Mutating a minibinder against a halobacterial cupin domain

The target is a cupin domain-containing protein from Halobacteria, possibly just one domain of it. The site spans strands, loops and a little helix, and mixes acidic side chains with hydrophobic ones.

Target sequence: MTLGAPERPMEPPERLAVGDWDDPVNVEQAYDGIERRVLCTDGEVMMVHYTVEESAVFPEHEHDETRQTVYVVKGAVELFGDYQRRLEAGDSFLVGPGVRHGVRGAVEHTELVDTFSPPIEEYAEK

Starting 90-residue minibinder: NAQERELVAELRLEVAERYVQANPQARNQPGARGAYTDEENFQAIEEVVRQRLQARRQAGQSDSSQEALYLRVVALMRARLEERQRRRAQ

Here is the predicted structure of the unmutated complex.
Amino acid sequence: MTLGAPERPMEPPERLAVGDWDDPVNVEQAYDGIERRVLCTDGEVMMVHYTVEESAVFPEHEHDETRQTVYVVKGAVELFGDYQRRLEAGDSFLVGPGVRHGVRGAVEHTELVDTFSPPIEEYAEK
Amino acid sequence: NAQERELVAELRLEVAERYVQANPQARNQPGARGAYTDEENFQAIEEVVRQRLQARRQAGQSDSSQEALYLRVVALMRARLEERQRRRAQ
Repeated sequence: MTLGAPERPMEPPERLAVGDWDDPVNVEQAYDGIERRVLCTDGEVMMVHYTVEESAVFPEHEHDETRQTVYVVKGAVELFGDYQRRLEAGDSFLVGPGVRHGVRGAVEHTELVDTFSPPIEEYAEK
Repeated sequence: NAQERELVAELRLEVAERYVQANPQARNQPGARGAYTDEENFQAIEEVVRQRLQARRQAGQSDSSQEALYLRVVALMRARLEERQRRRAQ
């Protein structure tokens, strides 16, 4: 025992949240062939995971206030909307308010990790 | 197989666009809770297919190979849905 050290395990401290894969904030089908898993969120930022089937489409849309980042963990997507580009594992994009964007799954299995600031609160609602 | 993939994407896109038209709040919350369930989505796919095939017949463009393509794609999408549901039940 070190002086002053507490025993383990500990709860996450205030202003730290852990996203447990098996206990997500919420899981739902966003569109046919696209599953959203809300990993962790607070009042400032939301992190989500998406699986995307081949030819599944997240249609063109925009956000009024939210900035969104997207990182391709695995697979590939076609980004479309105000800009068009194929993105593969390791690629990313950032979209600010008012920019129209959508994605289409380009291979059998794609995984994305997104952040939203501010959060899209309805994604966390069951 | 390329034809099938393209038609799947077209049908998914049209159903998603119909949802957004019917639910304007979805502009900022695309795919939020209250979107189509698996069953509602598949019913919407079937309705789009029905409408497209009817329009082709009315335009004198009915073609048995095109109708067969639509039927194969609907069957493929149903099979994918059922497989997804089985995985989730495990």

Nothing here is measured; all structures and binding effects are computational predictions. Each variant is compared with its parent, the best design so far. The starting design has no reliably predicted binding mode.

1. The model suggests that R12Q in helix 1 and R27A in the following loop leave affinity lower than before. Neither parent nor variant docks convincingly, so contacts cannot explain the drop. The starting design stays.

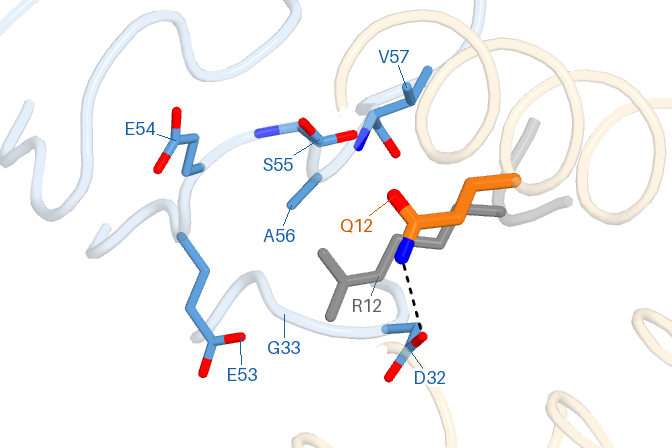
R12Q near target D32, E53 and S55, with the old side chain gray, the new one orange and target residues blue. Dashes in these pictures mark polar contacts in a single prediction; the text follows the consensus of the predictions, so the two can differ.

2. Compared with the parent, the binder carrying L13F in helix 1 and N28R in the loop shows a predicted gain in affinity. A credible pose appears: F13 rests against target V57, F80 and R104, while R28 forms a salt bridge with target D64. An aromatic ring suits that largely hydrophobic patch and arginine suits the acid, so either could be responsible. Both are kept.

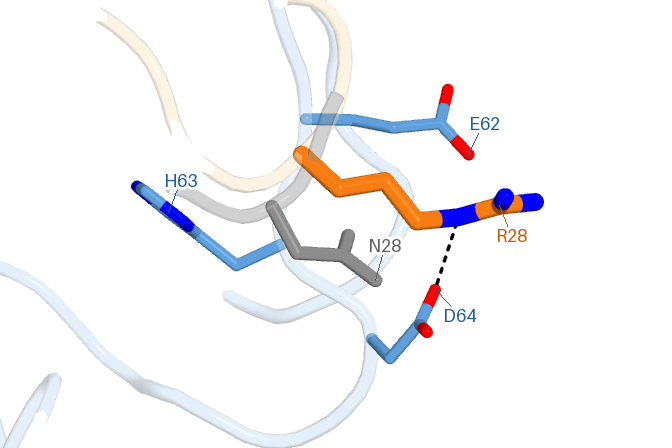
N28R with target E62, H63 and D64.

3. Once A35G in the loop and E46Q in helix 2 are introduced, the modelled interaction strengthens. A35 grazes target A30, and G35 also brushes target Y31. Position 46 has no lasting contact either way. Binder Y36 gains a backbone hydrogen bond to target Q29, perhaps because glycine lets the loop settle, though neither mutation is tested alone. This becomes the parent.

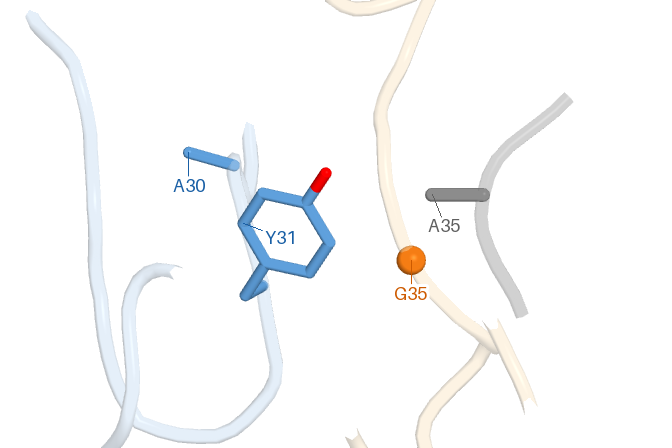
A35G beside target A30 and Y31.

4. After R27K and R33F in the loop and R84A in helix 3, the binder is predicted to bind much more loosely. In the parent, R27 hydrogen-bonds through its backbone to target E62 and R100, R33 pairs with target E28, and R84 pairs with target D32 and E53. The variant has no dependable pose, plausibly because those salt bridges are gone.

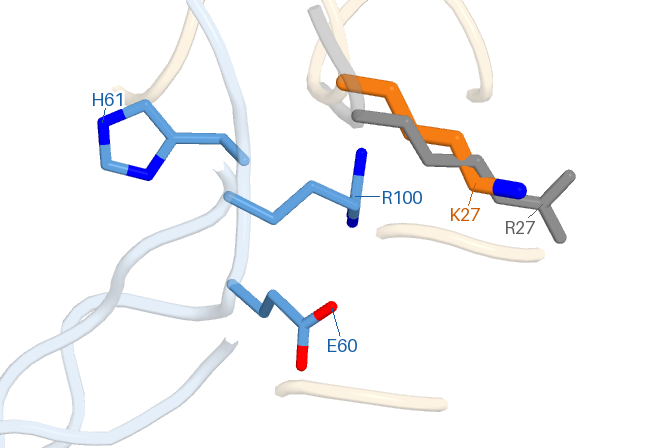
R27K near target E60, H61 and R100.

5. With A9P in helix 1 and P30S in the loop, the binder is expected to rank far below the parent. A9 only skims target S55, P30 lies against target F58, and the variant cannot be placed reliably. Proline may disrupt the helix, while serine may loosen the loop and give up a hydrophobic contact.

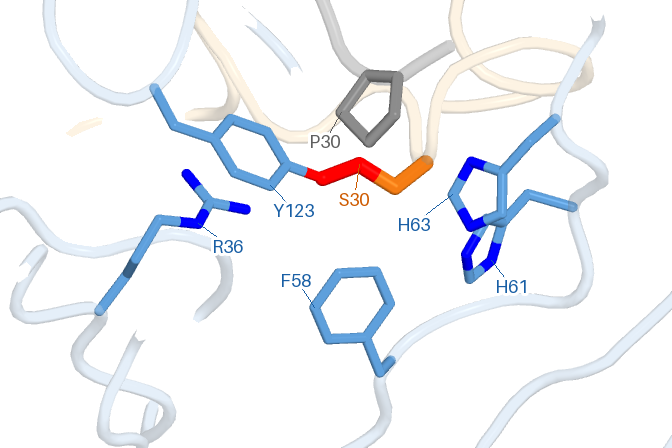
P30S with target F58, H61, H63 and Y123.

6. The model suggests that R5T in helix 1 and Y36G in the loop leave affinity far lower. The parent's R5 forms a salt bridge with target E54 and its Y36 backbone bonds to target Q29, whereas the variant's pose is uncertain. Threonine lacks the charge, and a third consecutive glycine may make the loop too floppy.

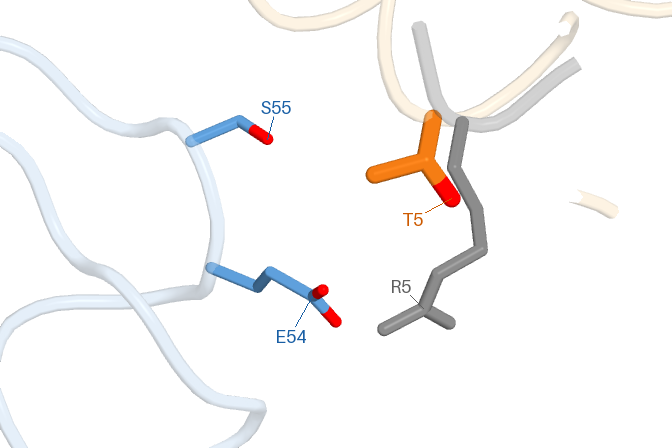
R5T beside target E54 and S55.

7. Compared with the parent, the binder carrying R5E in helix 1 and R28Q in the loop shows a large predicted loss of affinity. The pose changes. Position 5 leaves target E54 to lie against target V57 and P59, and Q28 keeps neither of R28's salt bridges to target E62 and D64. Losing positive charge opposite these acids is a likely cause.

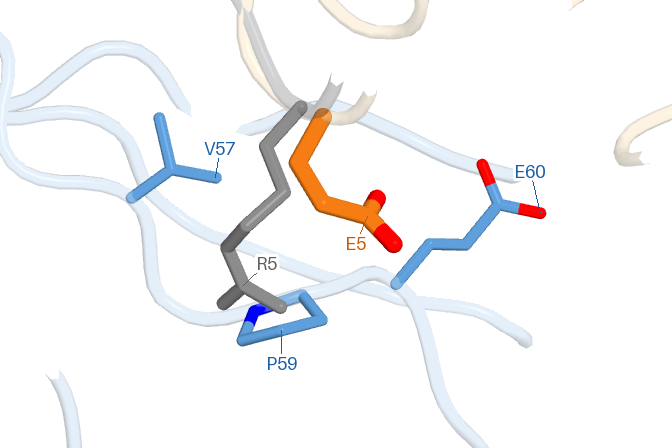
R5E near target V57, P59 and E60, with the old binder laid onto the new pose.

8. Once F13V in helix 1 and G35R in the loop are introduced, the computed interaction weakens sharply. Valine still reaches target V57 but not target F80, so it may be too small for the patch. R35 loses glycine's light touch on target A30 and Y31 and finds no steady partner. Binder R12 and A16 also change partners, suggesting that helix 1 shifts.

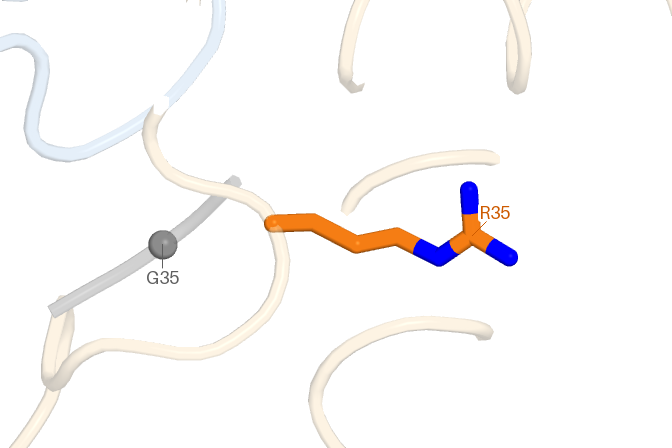
G35R, with the old binder laid onto the new pose and no target residue close enough to draw.

9. After R5Q in helix 1 and Q29N in the loop, predicted binding is much looser. Q5 touches target E54 and hydrogen-bonds to target S55, but the salt bridge is gone. N29 bonds to target E122, which the parent's glutamine only brushes, while binder Y36 loses its bond to target Q29. The new hydrogen bonds apparently do not repay the losses.

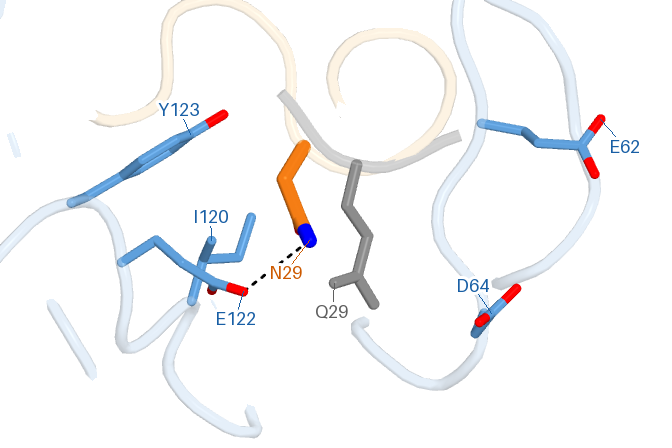
Q29N among target E62, D64, E122 and Y123.

10. With R28N and A32P, both in the loop, the binder is predicted to rank far below the parent. No clear pose remains. Asparagine cannot replace R28's salt bridges to target E62 and D64, which seems the simplest explanation. A32 has no steady contact to lose, although proline could affect the loop's shape.

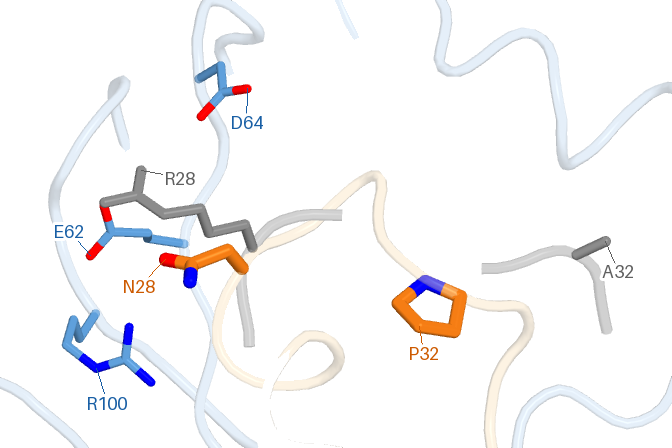
R28N and A32P with target E62, D64 and R100.

11. The model suggests that the loop mutations G34W and G35L leave affinity lower than before. Both glycines touch the target lightly. W34 spreads over target Q29 through D32, but L35 has no stable partner, and the backbone bonds from binder R27 to target R100 and binder Y36 to target Q29 disappear. The added bulk may distort the loop.

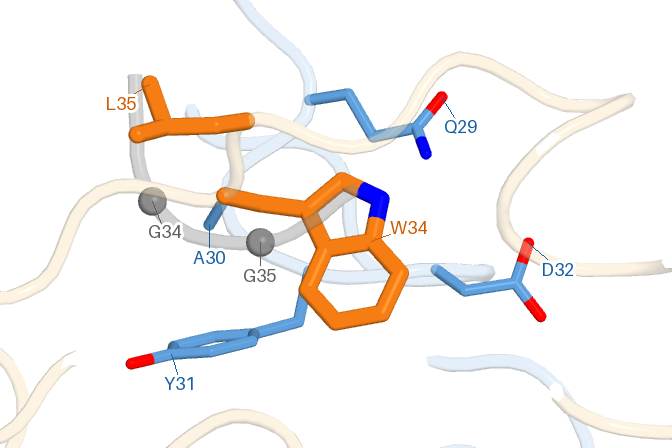
G34W and G35L beside target Q29, A30, Y31 and D32.

12. Compared with the parent, the binder carrying R27K and R33Q in the loop shows a large computed loss of affinity. Its placement becomes unreliable. R33 pairs with target E28 and bonds to the backbone of target E125, and glutamine lacks its charge and reach. R27 bonds through its backbone, which lysine could also do, but R27K appears here and in variant 4, so it cannot be cleared.

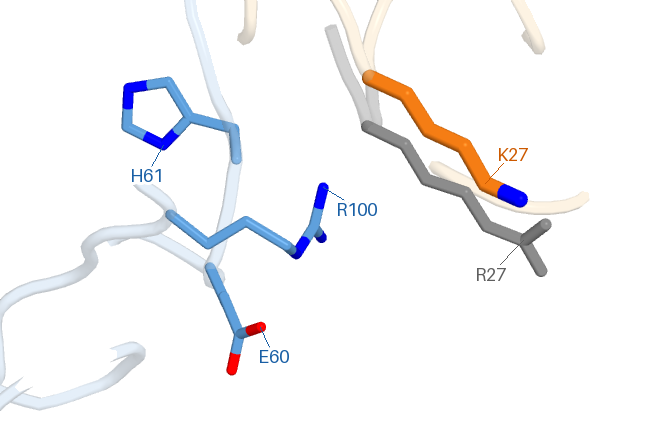
R27K alongside target E60, H61 and R100.

13. Once R5K and F13E in helix 1 and R33Y in the loop are introduced, the modelled interaction weakens greatly. The variant does not dock convincingly. Glutamate puts a charge where F13 meets hydrophobic target V57 and F80, tyrosine cannot form a salt bridge with target E28, and lysine may pair differently with target E54. Any of these could contribute.

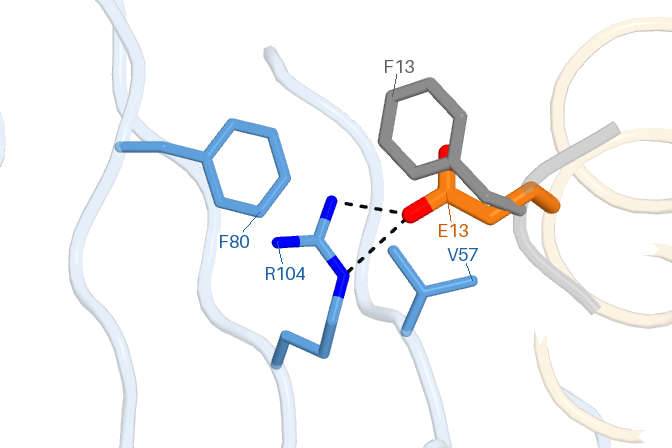
F13E with target V57, F80 and R104.

14. After V20L in helix 1 and S62E in a later loop, the binder is expected to bind far more loosely. V20 sits against target P59, S62 has no persistent contact, and the variant lacks a trustworthy pose. Leucine may crowd a snug spot, but the contacts do not explain so large a drop.

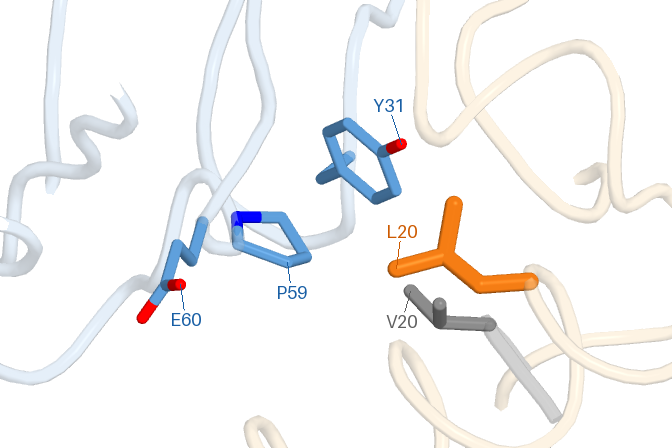
V20L near target Y31, P59 and E60.

15. With A9R in helix 1 and R80P in helix 3, predicted binding ranks far below the parent's. R9 presses on target S55, which alanine only skims, but brings positive charge near target R104. P80 loses a glancing contact with target E53 through S55 and may kink its helix. Binder R5 also loses its salt bridge to target E54, and binder R12 its hydrogen bond to target S55.

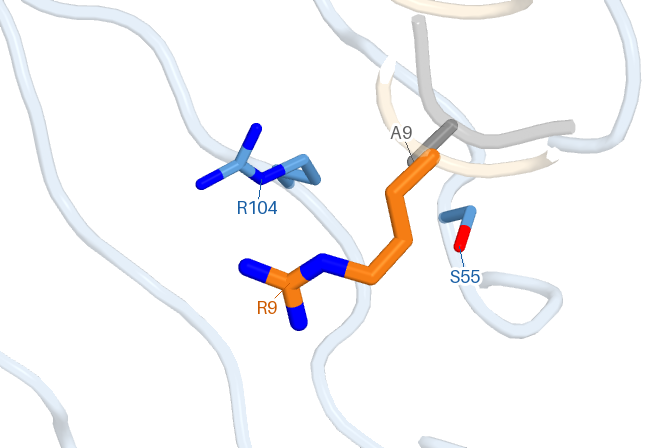
A9R beside target S55 and R104.

16. The model suggests that R12Q in helix 1, A32P in the loop and D38S in helix 2 leave affinity higher than in the parent, still variant 3. D38 sits near the like-charged target D32, whereas S38 hydrogen-bonds to it. Q12 gives up salt bridges to target D32 and E53 but stays against target S55, and binder position 32 remains without steady contact. Relieved repulsion is a plausible reason, though D38S is not isolated. R12Q and A32P each appear in earlier losing variants, so a shared loss need not condemn every mutation in it. All three are kept.

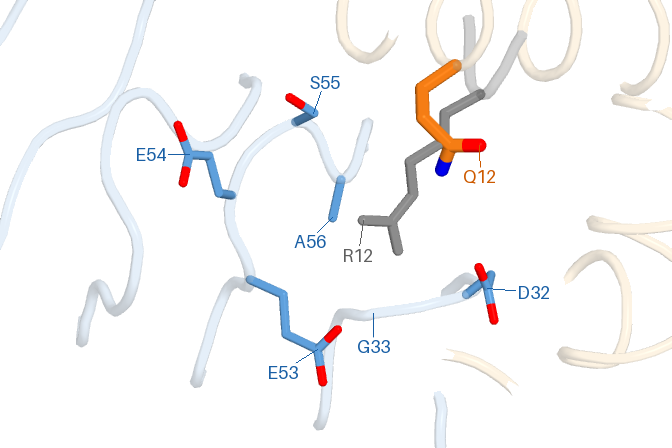
R12Q with target D32, E53, E54 and S55.

17. Compared with this new parent, the binder carrying S38T and N41D in helix 2 shows a large predicted loss of affinity. S38 and N41 both hydrogen-bond to target D32, and the variant has no reliable pose. D41 probably brings repulsion back to that spot, and threonine's extra methyl may also interfere.

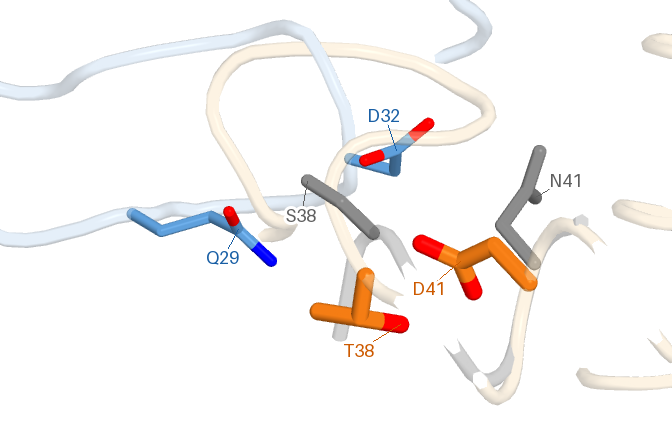
S38T and N41D near target Q29 and D32, with the variant laid onto the parent's pose.

The best design is variant 16, predicted to bind far better than the start. It carries R12Q, L13F, N28R, A32P, A35G, D38S and E46Q.

Final sequence: NAQERELVAELQFEVAERYVQANPQARRQPGPRGGYTSEENFQAIQEVVRQRLQARRQAGQSDSSQEALYLRVVALMRARLEERQRRRAQ

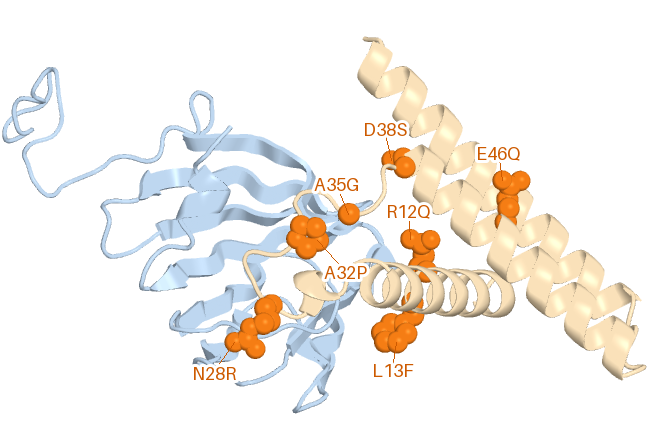
The final complex, with the target pale blue, the binder pale orange and side chains that differ from the start as orange spheres.

The predictions favor arginines facing the target's acids: binder R5 at target E54, R28 at target E62 and D64, R33 at target E28, and R84 at target D32 and E53. Neutral hydrogen-bonding side chains at binder positions 38 and 41 suit target D32. Helix 1 supplies hydrophobic contact, with aromatic F13 on target V57 and F80, Y19 on target Y31, and compact A16 and V20 on target V57 and P59, respectively.

In the binder's loop, the favored design keeps glycines at 34 and 35, bonds the backbones of R27 and Q29 to target E62, and tucks that glutamine against target F58, H61, H63 and I120. Since mutations always come in groups, the cautions are inferences: avoid acids near target D32 or the hydrophobic patch, positive charge near target R104, prolines within helices, and bulk in place of those glycines.